The target is a YwpF-like family protein from Bacillaceae.

Target sequence: MKTFKLVALQFADKHDKPQPVTLLDGLIINKEDGENHWVLEALLDKEYEVMFQRLMMNKETFKVYATISKKSNDPATLSAVVTHITTIGNRISVLMDGLLTERRTNMSEIVLADLIEKGLSGPQLLTQFRLHLQDKKTTRPSAQ

Starting nanobody, numbered sequentially along the chain: EVQLVESGGGLVQAGGSLRLSCVASGITIEDDYMAWYRQPPGNERDWVATINDIGTNYADSVKGRFTVSRDNAKNTLYLQMNSLEPEDTATYYCWDFDDNIWGQGTLVTVSS

Predicted starting complex, target first:
């Protein structure tokens, strides 16, 4: 088994758009079983607790984008299921089993498509695209 | 035509209560992961409360004073705010995670 730093985590919403979550700390473990099985542990603020509790109770599989080791790395795409949630004060530790489906996800293309779909063009599109590429993490999406 | 519209904000004295509403149109919010956030003047937006079909959760600063709820028949999210403090002064926003839509906000001012 090989353990790596999980440095960013994003979820696909119901429109398959990546939604960042504030990752306070994280680990991702390659089981090295030849089956592309990984384990993810994410330390999050408790604002996400009911989201992950619902995923765990329903045994729901969901798509995640995991950035490993360096913030500049292209994220991996995994199909994940929540296996355990531990409450630690104002935080939660979420344990997930993951199946690696894509080693390098072109997040720049996904973000660009999302911005165009939102109607951005010209200088506004470029500004917002640069902000996403600079890895400015937001846990609180902006009001329109 | 997809939008969230907050209302119910205003000026209230410390110790008072307000109920905020967030009416959704163009989407159905039943079972969605939804949240209330607030932005105090000159500060960043802070999480207040979350709700989905299985439960609710609250920031420590509001727990026991605020209650988030949803009326699916009216397609409306509520925030009941009791025992208000001047530190609760902020613009309050509702957010639907599943559709990634924000409301325009409603201002709450709590005077001492």

All structures and binding effects described here were computed, and none was measured.

## Mutant 1

Making Y33->W + N52->S in the starting nanobody lowered predicted binding. In CDR1, Y33 had packed against target V50 and M51 and hydrogen-bonded to the backbone of target E47. In CDR2, N52 had hydrogen-bonded to the backbone of target V50. The mutant could not be placed reliably, and either change might have disturbed this grip on the target's helix.

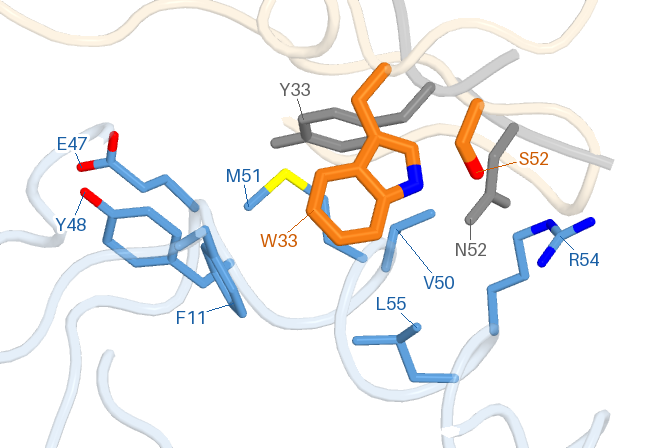
Y33->W + N52->S near target E47, V50 and M51, with old side chains in gray, new ones in orange and target residues in blue. Throughout, dashed lines are the polar contacts of just the one model drawn; the text follows the consensus of the predictions, so the two can differ.

## Mutant 2

The predicted consequence of T50->I was a large loss of binding. This CDR2 threonine had only grazed target E47 and V50, yet its replacement left no dependable model of the complex. Isoleucine is bulkier and lacks a hydroxyl, so the site may have needed a small polar residue.

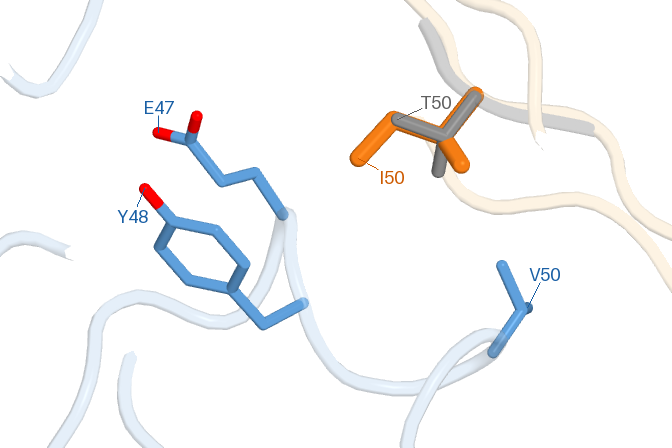
T50->I, overlaid on the earlier pose, beside target E47, Y48 and V50.

## Mutant 3

The D53->T form was predicted to bind far worse than the current lead, still the starting design. D53 in CDR2 had rested against target R54 and formed a salt bridge with it. Neutral threonine cannot supply that charge pairing, which probably explained why no convincing pose emerged.

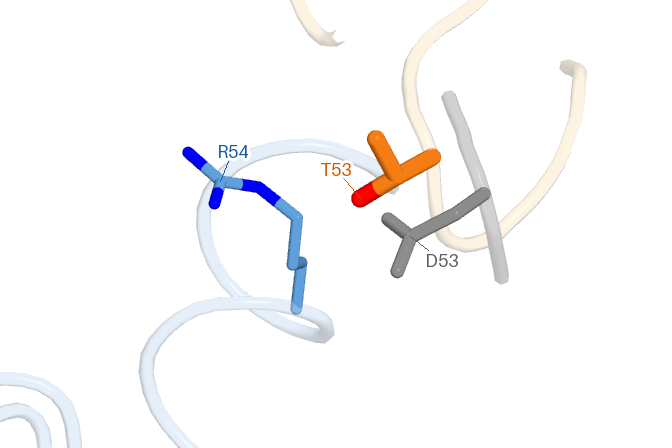
D53->T beside target R54.

## Mutant 4

The G55->F mutant was dropped, with much weaker predicted binding. G55 in CDR2 had made only glancing contact with target V50, and the mutant's position on the target was uncertain. Glycine takes little room and permits unusual backbone angles, so a large ring may have crowded the helix or distorted the loop.

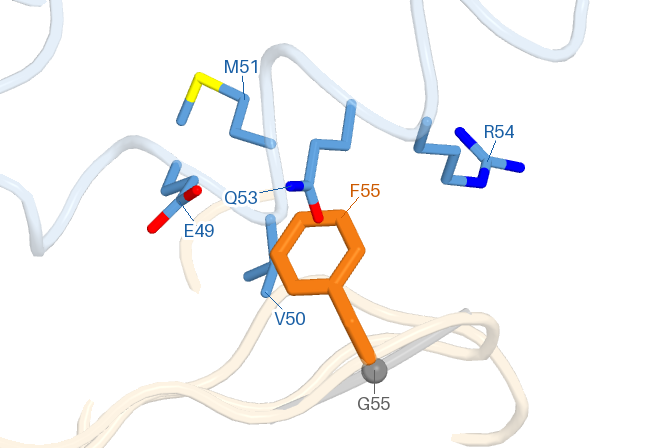
G55->F, overlaid on the earlier pose, near target E49, V50, Q53 and R54.

## Mutant 5

After I54->L, predicted affinity was far lower. I54 in CDR2 had packed against Q53, R54 and M57 of the target helix, whereas the leucine mutant found no trustworthy fit. The two side chains are similar in size and hydrophobicity, suggesting that isoleucine's branch close to the backbone mattered.

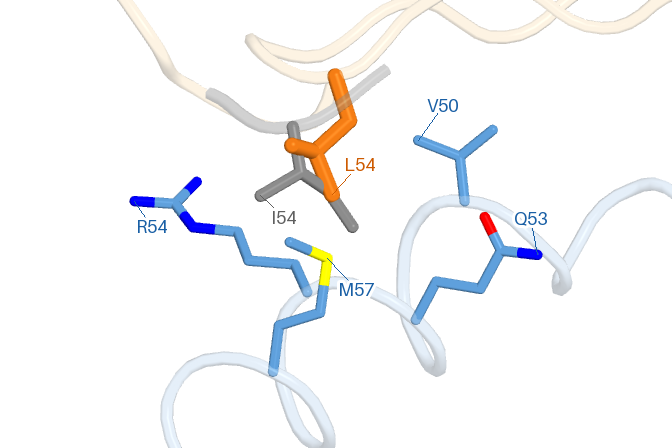
I54->L near target Q53, R54 and M57.

## Mutant 6

Introducing D53->Y + I54->P sharply reduced predicted binding. The pair removed both the charge that met target R54 and the side chain that covered target Q53 and M57, while proline also constrains the backbone. No reliable pose remained, and the share of each change was unknown.

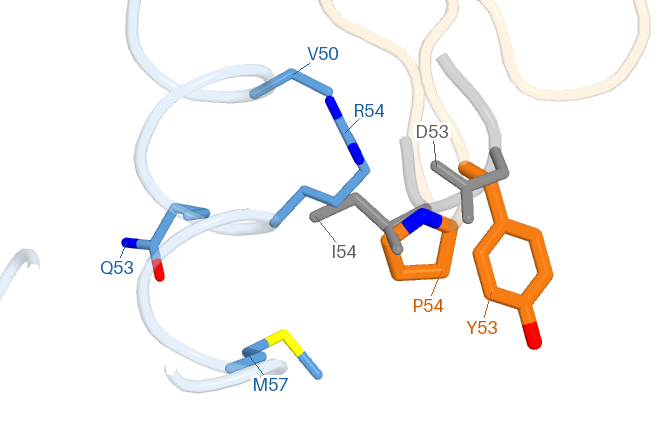
D53->Y + I54->P near target Q53, R54 and M57.

## Mutant 7

For D98->G, the computed result was little difference in binding. D98 in CDR3 had packed against K14 in a target loop, and glycine instead made a backbone-to-backbone hydrogen bond with that residue. One interaction apparently compensated for the other, so the acidic side chain seemed dispensable. The change was not kept.

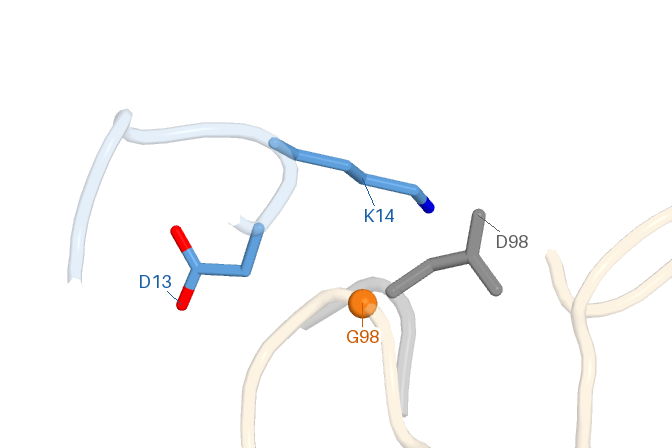
D98->G beside target D13 and K14.

## Mutant 8

In the predictions, F97->A + D98->V performed far worse than the current lead and had no well-defined pose. F97 in CDR3 had packed against target F11, Q19 and M51, a span that alanine is too small to cover. Losing the ring was a plausible cause, although valine at the position facing target K14 may also have contributed.

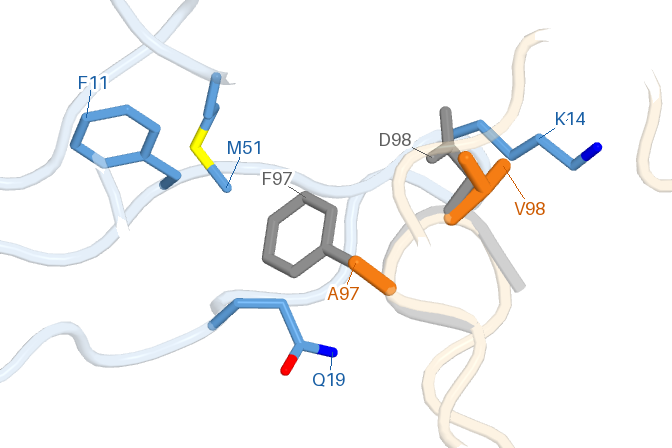
F97->A + D98->V, overlaid on the earlier pose, near target F11, K14, Q19 and M51.

## Mutant 9

The G55->V + F97->E mutant was set aside for weaker predicted binding. Valine added bulk where glycine had brushed target V50, and glutamate introduced a charge where the ring had met hydrophobic target F11 and M51. Either could have been unfavorable, and the modelled complex was too uncertain to tell them apart.

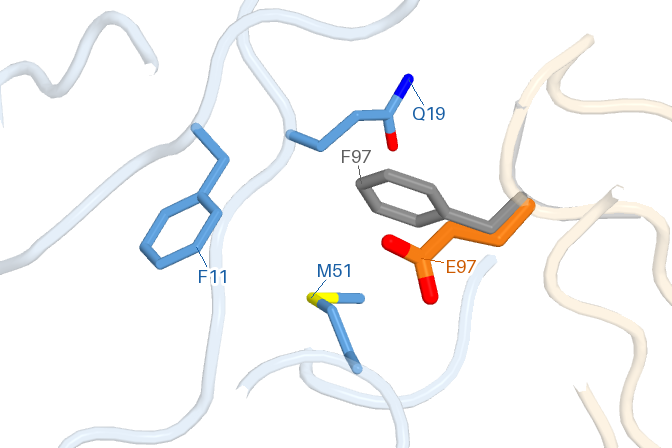
F97->E, overlaid on the earlier pose, near target F11, Q19 and M51.

## Mutant 10

After N57->S, predicted affinity was higher, and this mutant became the current lead. N57 in CDR2 had hydrogen-bonded to target E49 and to the backbone of target K46. Serine kept only the bond to E49, and binder Y58 also lost its backbone hydrogen bond to target K46. A short hydroxyl side chain evidently sufficed to meet the glutamate, but the contacts did not explain the gain.

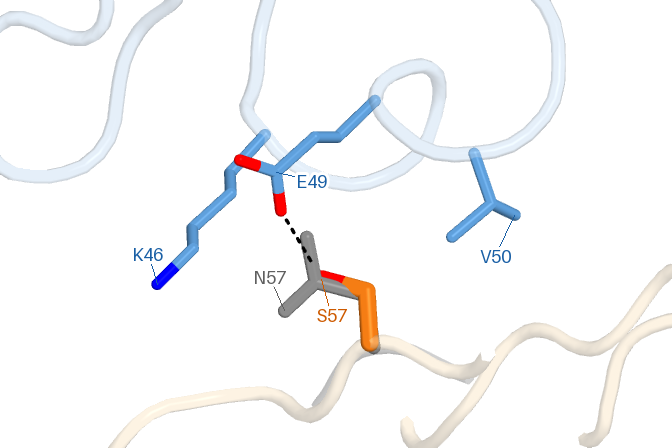
N57->S near target K46, E49 and V50.

## Mutant 11

Adding Y33->N raised predicted binding greatly, and the change was carried forward with S57. Asparagine still packed against target M51 but gave up the tyrosine's contact with target V50 and its hydrogen bond to the backbone of target E47.

Elsewhere, target R54 gained a hydrogen bond from the backbone of binder D31 and a salt bridge with binder D98. Binder D53 stopped packing against that arginine, and binder D99 lost a hydrogen bond to target H15. The smaller side chain may have let the loops settle more favorably around the helix.

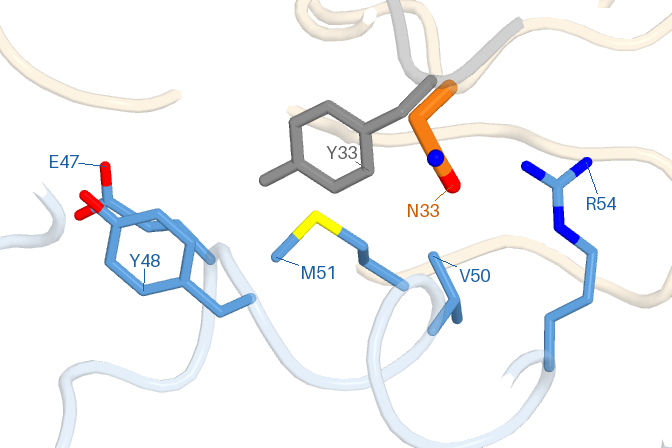
Y33->N near target E47, V50, M51 and R54.

## Mutant 12

The modelled effect of D32->W + I54->L was a steep loss of binding, with no credible pose. D32 in CDR1 had formed a salt bridge with target K14, which tryptophan cannot do. However, leucine at binder position 54 had already been very damaging alone, so this mutant did not establish the value of D32.

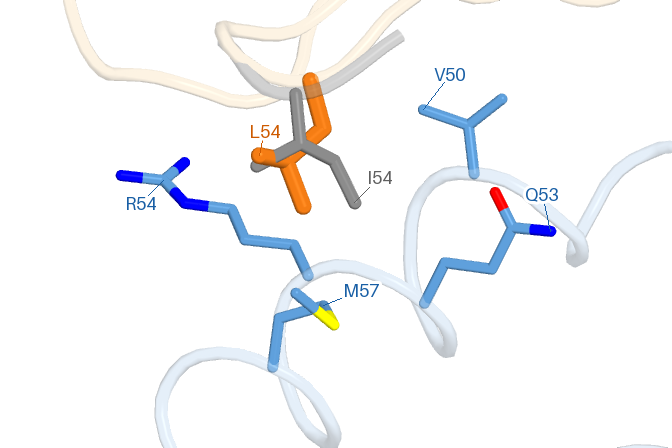
I54->L near target V50, Q53, R54 and M57.

## Mutant 13

The F97->E form was expected to bind far worse than the current lead. F97 had packed against target F11, Q19 and M51, with its backbone hydrogen-bonded to Q19. The mutant adopted a different pose, in which E97 hydrogen-bonded to target H132 and, through its backbone, to target K118, while lying near the like charge of target D114. The shift suggested that the original, largely hydrophobic patch could not accommodate a carboxylate.

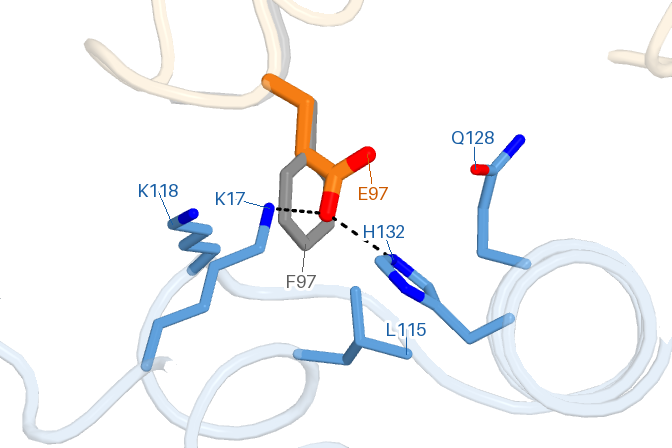
F97->E, with the old binder overlaid on the new pose, near target L115, K118 and H132.

## Mutant 14

The T56->S mutant offered neither gain nor loss in predicted binding and was not adopted. Threonine and serine at this CDR2 position both made only marginal contact with target V50, so the methyl group that distinguishes them appeared to do little.

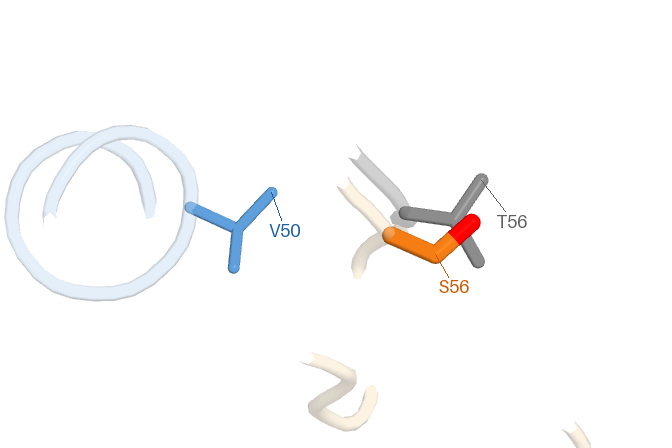
T56->S beside target V50.

## Mutant 15

After D31->N + I54->V, predicted affinity was about the same, and the current lead stood. Binder N31 preserved the hydrogen bond to target R54, as expected for a bond made through the backbone. Valine still packed against target R54 and M57 but no longer reached Q53, while binder D99 regained its bond to target H15. Valine shares isoleucine's branching, which may be why it was tolerated in this pair when leucine had fared badly.

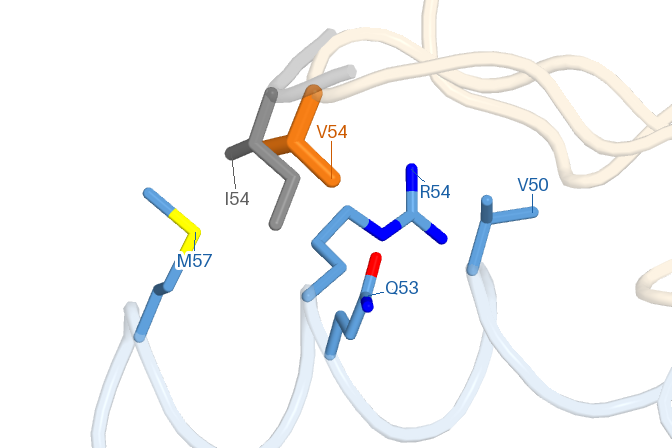
I54->V near target Q53, R54 and M57.

## Mutant 16

Making I51->Y + N100->A increased predicted binding, and both changes entered the current lead. I51 in CDR2 had made no steady contact, and tyrosine only brushed target V50. In CDR3, alanine packed against target Q19 as asparagine had, suggesting that the amide was unnecessary.

Binder F97 now packed against target Y48 in place of F11 and lost its backbone bond to target Q19. Binder D99 gained a hydrogen bond to target H15, while binder D98 lost its salt bridge with target R54. A better seating of CDR3 may have accounted for the gain, but neither change was tested alone.

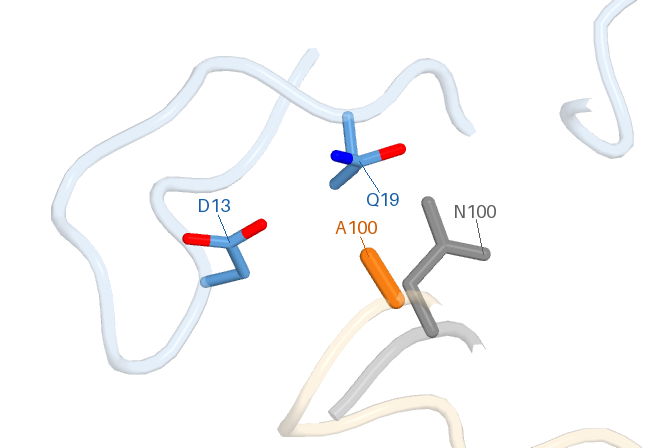
N100->A beside target D13 and Q19.

## Mutant 17

The predicted outcome of N52->T was a large drop in binding. N52 had packed against target V50 and R54 and hydrogen-bonded to the V50 backbone. Threonine packed against V50 and M51 but lacked that bond.

Although binder D53 regained packing against target R54, binder D31, S57 and F97 lost their contacts with target R54, E49 and Y48, respectively. The asparagine amide therefore seemed to hold the loops in register with the helix.

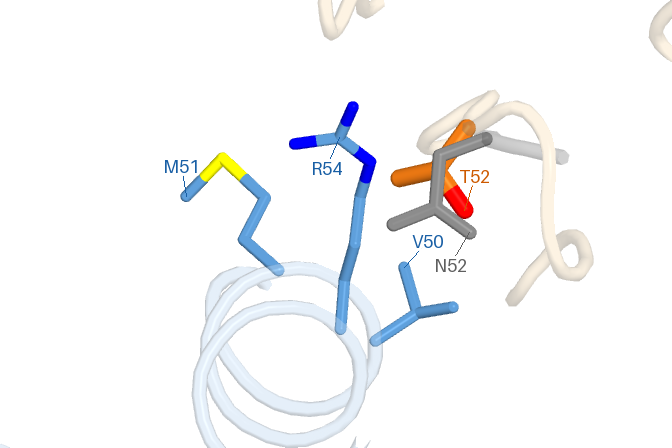
N52->T near target V50, M51 and R54.

## Mutant 18

The N52->R + S57->G form fell far below the current lead in predicted binding and could not be positioned with confidence. A long, positive side chain replaced the amide bonded to the backbone of target V50, and glycine removed the hydroxyl that met target E49. The effects could not be separated, but every mutant that replaced N52 had fared worse.

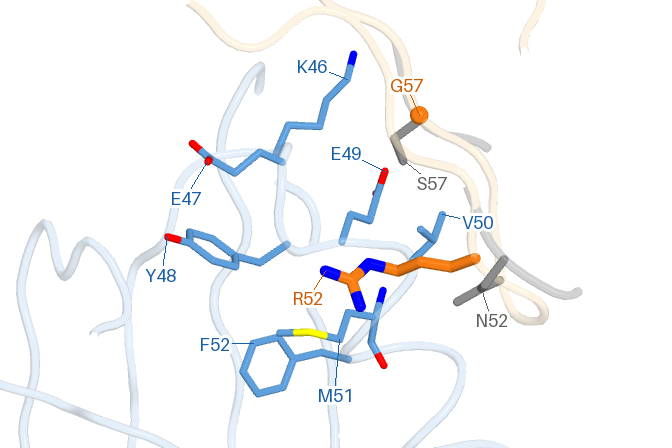
N52->R + S57->G, overlaid on the earlier pose, near target E49, V50 and M51.

## What the target favored

The best design was mutant 16, which carried Y33->N + I51->Y + N57->S + N100->A. It had a confidently modelled interface and was predicted to bind far better than the starting nanobody.

Final sequence: EVQLVESGGGLVQAGGSLRLSCVASGITIEDDNMAWYRQPPGNERDWVATYNDIGTSYADSVKGRFTVSRDNAKNTLYLQMNSLEPEDTATYYCWDFDDAIWGQGTLVTVSS

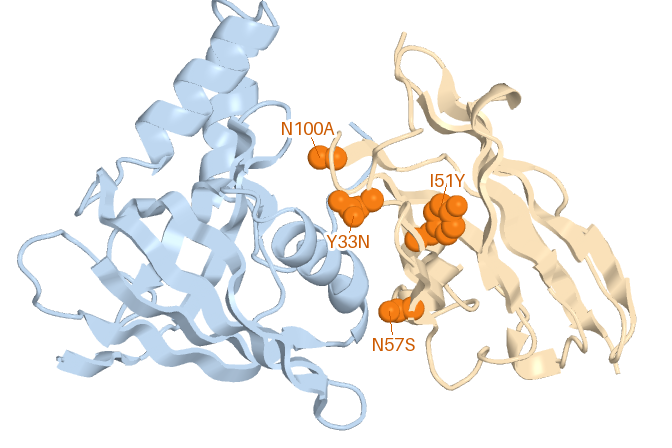
The whole final complex, with the target in pale blue, the binder in pale orange and side chains that differ from the start as orange spheres.

The predictions favored a close fit between CDR2 and the target helix running from K46 to M57. The binder needed an asparagine at position 52 for the backbone of target V50, an acid at 53 for target R54, and a hydrophobic residue branched near the backbone at 54 for target R54 and M57. Small polar residues suited position 50, where threonine hydrogen-bonded to the backbone of target E47 in the final model, and position 57, facing target E49. Glycine remained the preferred residue at 55.

Outside CDR2, the models favored asparagine over tyrosine at binder position 33 beside target M51, and an aromatic ring at 97 against target Y48 and M51. Binder D32 and D99 paired with target K14, and framework Y37 and W47 met target E47, although none was tested alone. Binder positions 31, 56, 98 and 100 tolerated modest changes.

The predictions argued against added bulk at binder positions 50 and 55, leucine at 54, a negative charge at 97, and any loss of the amide at 52 or the acid at 53.